The target is an Hpt domain protein from Clostridia.

Target sequence: MDSEVLKNAGIDFERGVARFLGDRRLYESILVNFLSDNTFAQAKEALKNENYINLYECVHMLKGVAGNTDMIKLYCSTGVLCDYLRKWDNIDSYMIIPLFREVEEAYYSVMLGIVTAKEA

Starting nanobody (VHH), numbered sequentially along the chain: QVQLQESGGGLVQPGGSLRLSCAASGFTLSIQEMNWVRQAPEKGLEWVSAIEFFNSDTYYKDSVKGRFTVSRDNAKNTLYLQMNSLKPEDAAQYYCAKGGDWPGDDFDYRGQGTQVTVSS

Predicted starting complex, target first:
Amino acid sequence: MDSEVLKNAGIDFERGVARFLGDRRLYESILVNFLSDNTFAQAKEALKNENYINLYECVHMLKGVAGNTDMIKLYCSTGVLCDYLRKWDNIDSYMIIPLFREVEEAYYSVMLGIVTAKEA
Amino acid sequence: QVQLQESGGGLVQPGGSLRLSCAASGFTLSIQEMNWVRQAPEKGLEWVSAIEFFNSDTYYKDSVKGRFTVSRDNAKNTLYLQMNSLKPEDAAQYYCAKGGDWPGDDFDYRGQGTQVTVSS
Repeated sequence: MDSEVLKNAGIDFERGVARFLGDRRLYESILVNFLSDNTFAQAKEALKNENYINLYECVHMLKGVAGNTDMIKLYCSTGVLCDYLRKWDNIDSYMIIPLFREVEEAYYSVMLGIVTAKEA
Repeated sequence: QVQLQESGGGLVQPGGSLRLSCAASGFTLSIQEMNWVRQAPEKGLEWVSAIEFFNSDTYYKDSVKGRFTVSRDNAKNTLYLQMNSLKPEDAAQYYCAKGGDWPGDDFDYRGQGTQVTVSS
């Protein structure tokens, strides 16, 4: 896969390969398998239905996946949203939507980057 | 020029089924999140369902989940909404829309819509 395409998509390819002990083909297969991950879809559905408990659980799960696969932009944006949701004191949908849009942008960037790098 | 044309509405009895179609031109459905939204008389637009562009994940408003199924045919550049177990509260003008998000979203592109009427 093209590492520059992945880097521009918010995926630290070199760190990801190192995390998997230099096994480049394993890391590439993990990235491709992410195209089938439905955690973001579950998060978006939870938000659209105002289910903030399920939203937190999904976003937290997505943060974990992103962190373990070196999807840096997605990891950071999910982290910010998790931190907001964890406060619990007065969830405001107008505060959540821009934070979720950052997650969504990072997610689409990763997805498009994987597809493009796979075909290159 | 982007165009969306909804069809397949009509009159149905409670518990009945309808299949809505949305023919898209001027853009490719498979690279866009596509939405179904509806508007009942004297109501604002209500989001109904969406389909994700990368992996065809689907999202539903809780009140229609299990009854409605969104799908697309990329070869025909057409979006579908299968509506089963229709209720009087489902009666509305139905639109497909490209893009979209939760509250404050204006769904910039949608067609003229198709009317769904559920009579007792």

All structures and binding outcomes here come from computation, and none has been measured.

## Candidate 1: G100F

G100F, in the binder's CDR3, is predicted to boost binding greatly over the starting design. Gly100 has no lasting contact with the target, whereas the new ring lies against target Lys44 and Lys48. Lysine carries a long hydrocarbon stem beneath its charge, so it can suit an aromatic neighbor. Binder Asn55 and Asp101 also gain hydrogen bonds, suggesting that the benefit spreads beyond one side chain. This candidate becomes the running best.

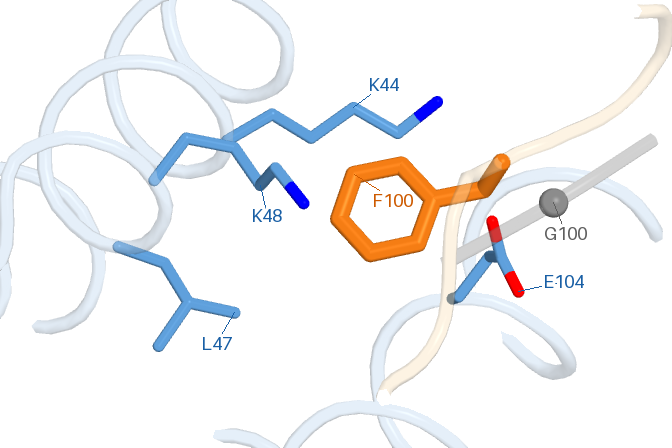
G100F beside target Lys44, Leu47, Lys48 and Glu104, with the old side chain in gray, the new one in orange and target residues in blue. Dashes in these pictures mark polar contacts in a single prediction; the discussion ignores those that don't recur across predictions.

## Candidate 2: F53D

In CDR2, F53D is computed to be strongly unfavorable. Binder Phe53 rests against target Tyr108, but with aspartate there, the nanobody cannot be placed reliably. A likely cause is the cost of putting a water-loving carboxylate against an aromatic surface. The running best is unchanged.

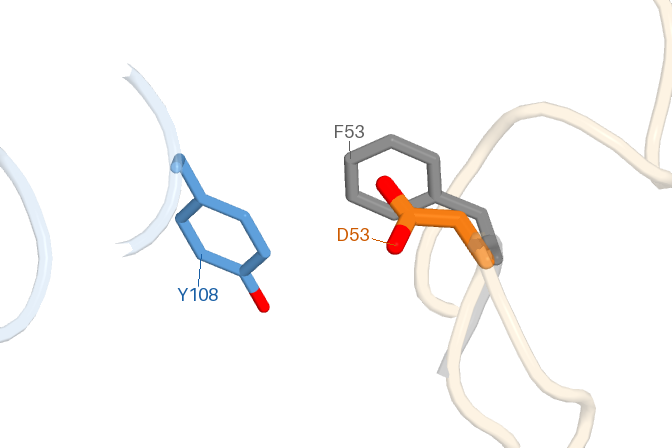
F53D next to target Tyr108.

## Candidate 3: D101W

The CDR3 mutation D101W is predicted to be deleterious and is not kept. Binder Asp101 meets target Lys48 through both a backbone hydrogen bond and a salt bridge, and tryptophan retains only the former. Its binder neighbors Phe100 and Trp102 lose contact with target Lys48 and Arg101, respectively, so a bulky nonpolar residue may disturb how the loop sits.

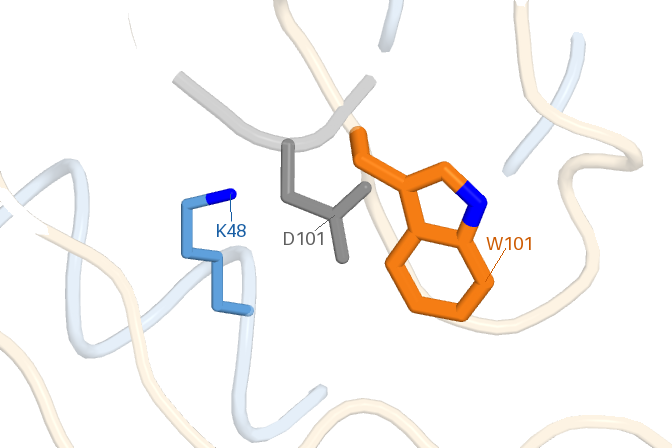
D101W with target Lys48.

## Candidate 4: F53P

F53P is predicted to be beneficial. Proline touches target Tyr108 as phenylalanine does, and new contacts appear nearby: binder Glu52 with target Phe40, binder Asn55 with target Met111, and binder Tyr59 with target Ala41. Proline is compact and nonpolar and restricts the backbone, which may settle CDR2 into a better-fitting shape. The running best now carries F53P/G100F.

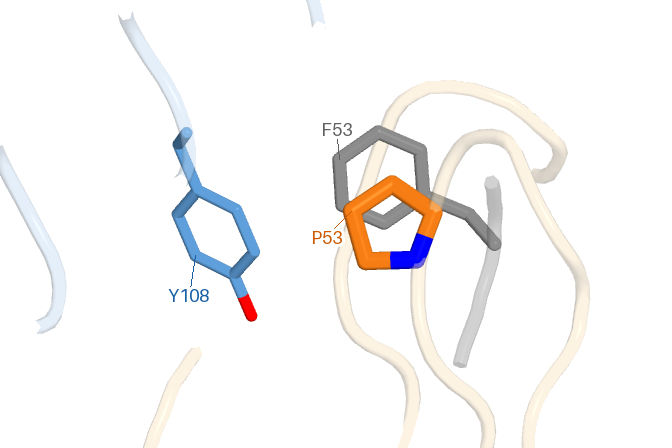
F53P alongside target Tyr108.

## Candidate 5: E33R

Reversing a charge in CDR1 with E33R is predicted to diminish binding sharply. Binder Glu33 forms a salt bridge with target Lys44 while lying near the similarly charged target Glu104. Arginine could in principle pair with that acid, yet no dependable complex emerges. Losing the bridge and bringing a long positive side chain toward the lysine probably outweighs any relief. Glu33 stays.

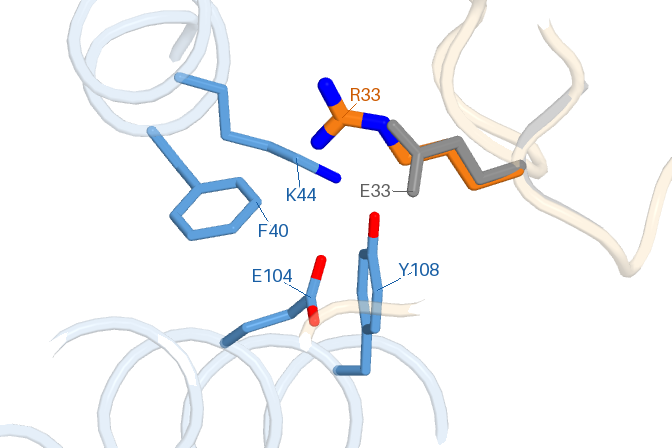
E33R laid onto the earlier design's pose, near target Phe40, Lys44, Glu104 and Tyr108.

## Candidate 6: E33W

At the same position, E33W is computed to be highly unfavorable. Tryptophan removes the negative charge near target Glu104 but cannot form a salt bridge with target Lys44, and the binder's placement is again uncertain. A large neutral ring seems no substitute for that pairing and may crowd the site. The running best stands.

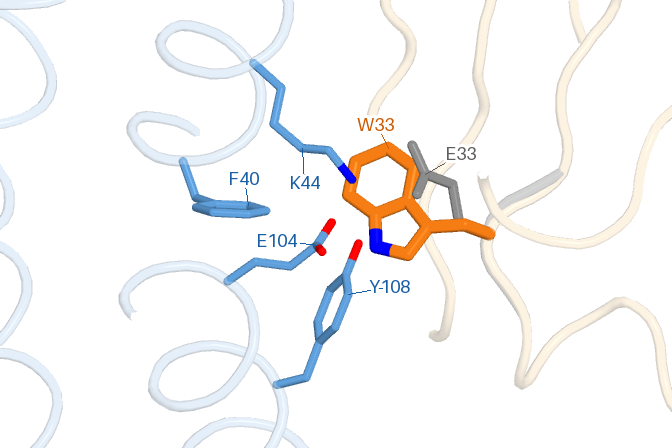
E33W overlaid on the earlier design's pose, with target Phe40, Lys44, Glu104 and Tyr108.

## Candidate 7: F100D

F100D is predicted to be neutral. The binder gives up its ring contacts with target Lys44 and Lys48 and gains a salt bridge to Lys44, though the new acid sits close to target Glu104. These effects appear to cancel, illustrating that a lysine can be engaged through either its stem or its charged tip. The running best keeps Phe100.

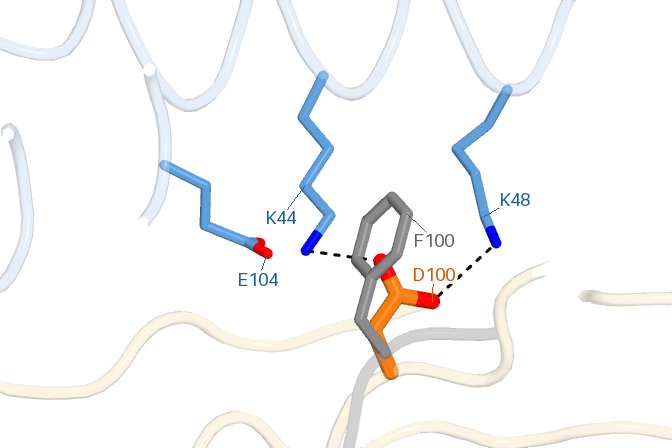
F100D among target Lys44, Lys48 and Glu104.

## Candidate 8: F54I

The CDR2 mutation F54I is computed to be favorable. Binder Phe54 touches target Met111 and Leu112, while isoleucine touches only Met111. A smaller, branched side chain may sit more comfortably on this nonpolar stretch of helix, but the contacts alone do not explain the gain. The running best becomes F53P/F54I/G100F.

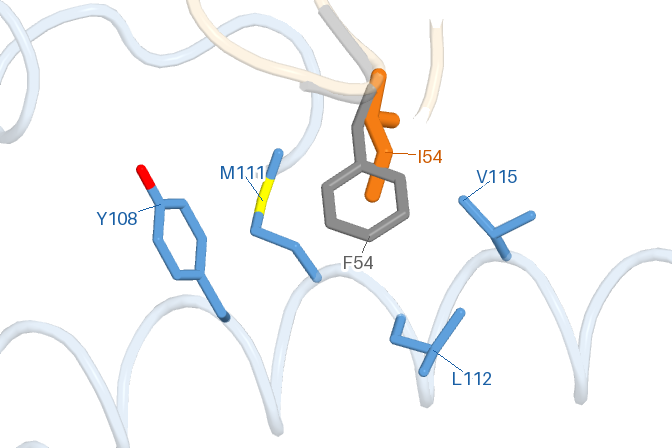
F54I near target Tyr108, Met111, Leu112 and Val115.

## Candidate 9: F100G

Returning to glycine with F100G is predicted to diminish binding. The ring's contacts with target Lys44 and Lys48 vanish, and binder Glu52 loses its salt bridge to that same Lys44. Binder Trp102 picks up a contact with target Lys48, apparently too little to compensate. Position 100 seems to need a side chain that engages at least one lysine, and phenylalanine is retained.

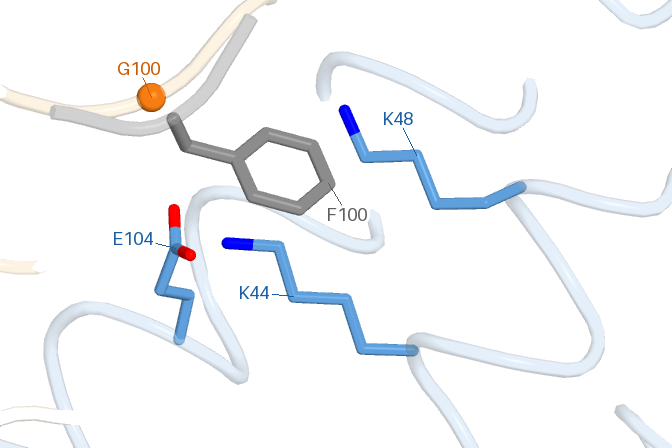
F100G with target Lys44, Lys48 and Glu104.

## Candidate 10: Y59W

Y59W, in CDR2, is predicted to be deleterious. Both rings lie across target Ala41, Lys44 and Glu45, but only tyrosine makes a hydrogen bond to Lys44. Binder Glu52 also loses contact with target Phe40, as does binder Trp102 with target Leu47. The missing bond and a shift to accommodate the larger ring may both contribute. Tyr59 remains.

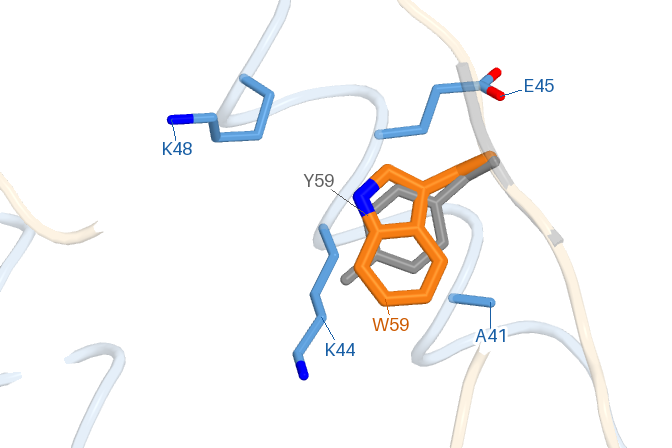
Y59W against target Ala41, Lys44, Glu45 and Lys48.

## Candidate 11: N55D

Exchanging an amide for an acid in CDR2, N55D is computed to be very unfavorable. Binder Asn55 hydrogen-bonds to the backbone of target Leu35 and leans on target Met111, while the variant has no well-defined bound arrangement. Aspartate is similar in size but lacks the amide's hydrogen-bond donor, so it would probably pair poorly with a backbone carbonyl. The mutation is dropped.

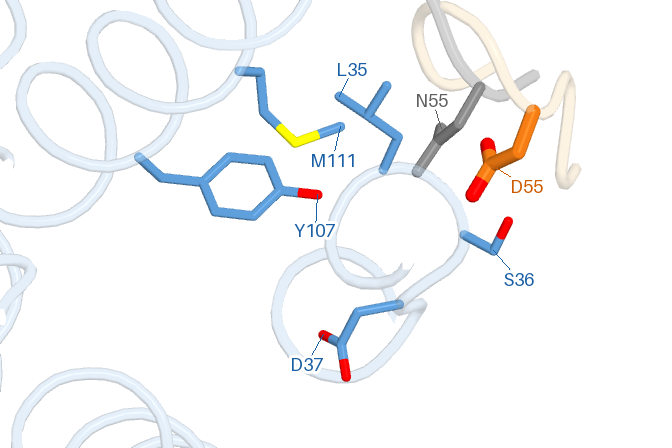
N55D beside target Leu35, Ser36, Asp37, Tyr107 and Met111.

## Candidate 12: E52F

E52F is predicted to diminish binding. Binder Glu52, in CDR2, touches target Phe40 and Tyr108, hydrogen-bonds to that tyrosine and forms a salt bridge with target Lys44. Phenylalanine reaches target Phe40, Tyr107 and Tyr108 but makes neither polar interaction. The extra aromatic contact apparently cannot repay their loss, and the running best holds.

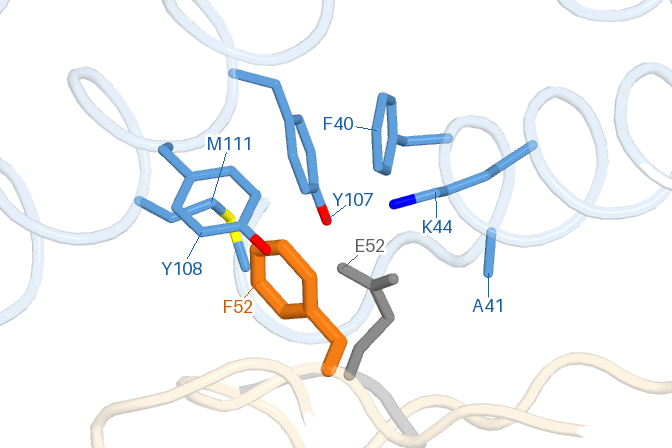
E52F among target Phe40, Ala41, Lys44, Tyr107, Tyr108 and Met111.

## Candidate 13: D101I

Back in CDR3, D101I is predicted to be severely deleterious. In the running best, binder Asp101 makes only a backbone hydrogen bond to target Lys48, which isoleucine could in principle keep, yet the variant cannot be positioned with confidence. The contacts leave this unexplained. Together with D101W, it suggests that the loop prefers a small polar residue here, and aspartate stays.

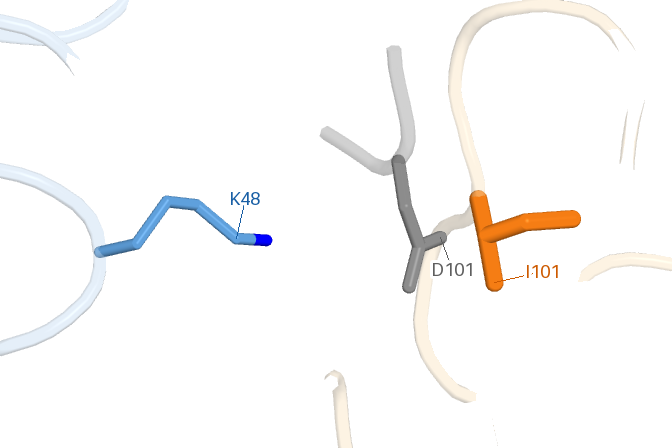
D101I laid onto the earlier design's pose, next to target Lys48.

## Candidate 14: W102R

W102R is computed to be strongly unfavorable and is set aside. Binder Trp102, in CDR3, nestles against target Leu47, Ile97, Phe100 and Arg101, whereas arginine finds no stable partner. This largely nonpolar patch suits a broad ring, and the target's own arginine may repel a second positive charge.

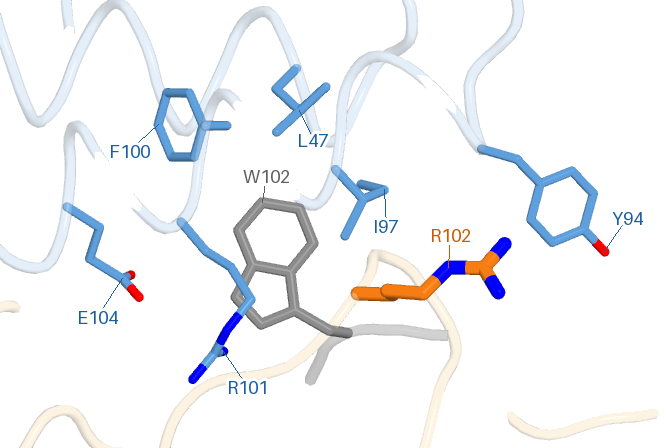
W102R with target Leu47, Tyr94, Ile97, Phe100, Arg101 and Glu104.

## Candidate 15: E33D

Shortening the CDR1 acid with E33D is predicted to diminish binding greatly. Glutamate reaches target Lys44, while the aspartate variant yields no trustworthy complex. With one methylene fewer, the carboxylate may miss the lysine and still be repelled by target Glu104. The running best is unaltered.

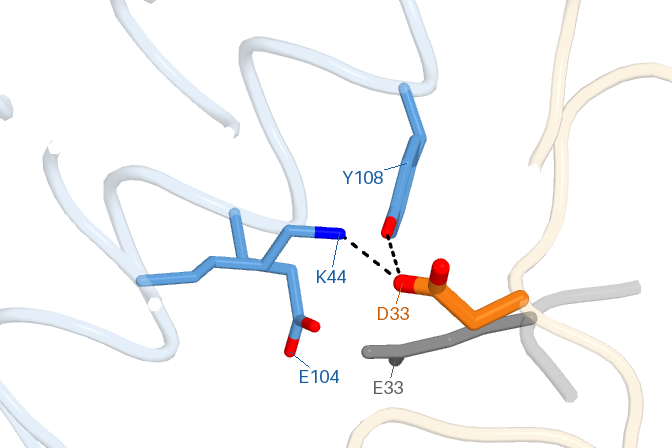
E33D near target Lys44, Glu104 and Tyr108.

## Candidate 16: E33G

E33G is predicted to be deleterious, though less so than the other mutations at this position. The salt bridge to target Lys44 disappears, while binder Phe100 gains contacts with target Glu104 and Tyr108. An empty space that a neighbor can partly fill may cost less than misplaced bulk or charge. Glutamate is still carried forward.

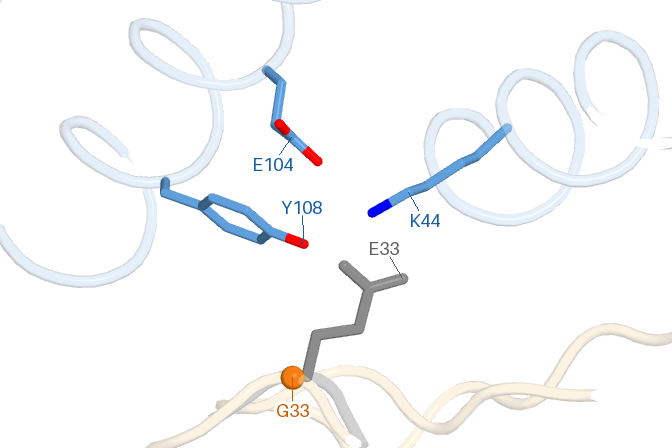
E33G beside target Lys44, Glu104 and Tyr108.

## Candidate 17: E52D

In CDR2, E52D is computed to be highly unfavorable. Aspartate keeps the salt bridge to target Lys44 and the hydrogen bond to target Tyr108 but no longer touches target Phe40. Binder Asn55 also switches its hydrogen bond from target Leu35 to Tyr107. The shorter acid may pull the loop out of position, although these modest changes do not fully explain so large a penalty. Glu52 is kept.

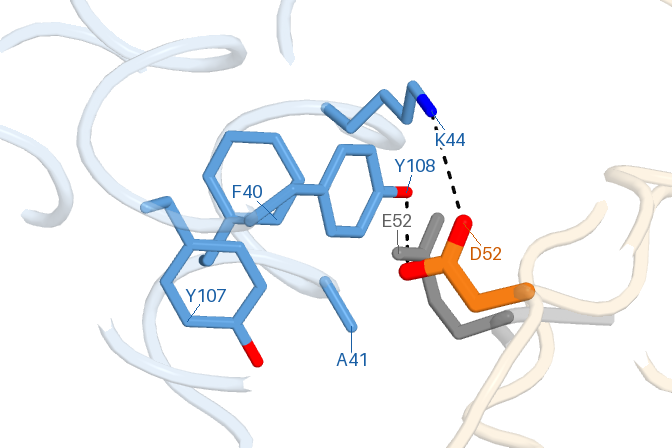
E52D with target Phe40, Ala41, Lys44, Tyr107 and Tyr108.

## Candidate 18: Y59P

Y59P is predicted to be strongly deleterious and is not adopted. Binder Tyr59 covers target Ala41, Lys44 and Glu45 and hydrogen-bonds to the lysine, whereas proline leaves the bound orientation unresolved. Proline lacks both the aromatic ring and the hydroxyl, and it may also distort the local backbone.

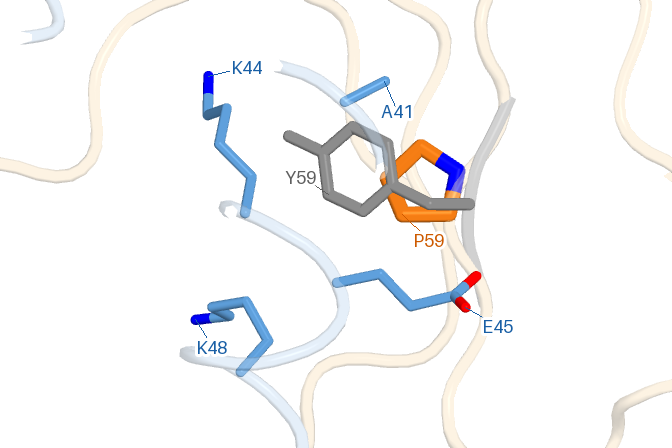
Y59P overlaid on the earlier design's pose, near target Ala41, Lys44, Glu45 and Lys48.

## What the target wants from a binder

The best design overall is candidate 8, F53P/F54I/G100F, which has a confidently modelled interface and is predicted to bind far better than the start.

Final sequence: QVQLQESGGGLVQPGGSLRLSCAASGFTLSIQEMNWVRQAPEKGLEWVSAIEPINSDTYYKDSVKGRFTVSRDNAKNTLYLQMNSLKPEDAAQYYCAKGFDWPGDDFDYRGQGTQVTVSS

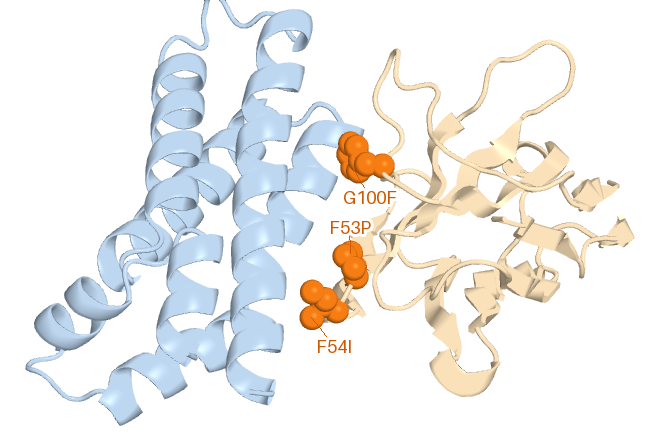
The whole final complex, with the target in pale blue, the binder in pale orange and side chains that differ from the start as orange spheres.

The predictions favor a binder that surrounds target Lys44, with glutamates at binder positions 33 and 52, tyrosine at 59, and phenylalanine or aspartate at 100. In CDR2, they favor compact nonpolar residues, Pro53 and Ile54, against target Tyr108 and Met111, with binder Asn55 bonding to the target backbone. In CDR3, they favor Asp101 followed by Trp102, whose ring covers the patch around target Leu47 and Ile97. The binder's framework residues Trp47, Tyr60, Asp62 and Lys65 add contacts around target Glu45, Lys48 and Asn49, but their preferences are untested.

The predictions disfavor shortening or replacing either glutamate, introducing an acid at binder position 53 or 55, and placing bulky nonpolar residues at 101. Glycine at 100, arginine at 102, and tryptophan or proline at 59 are also expected to weaken binding. On this surface, a side chain's reach appears to matter as much as its charge.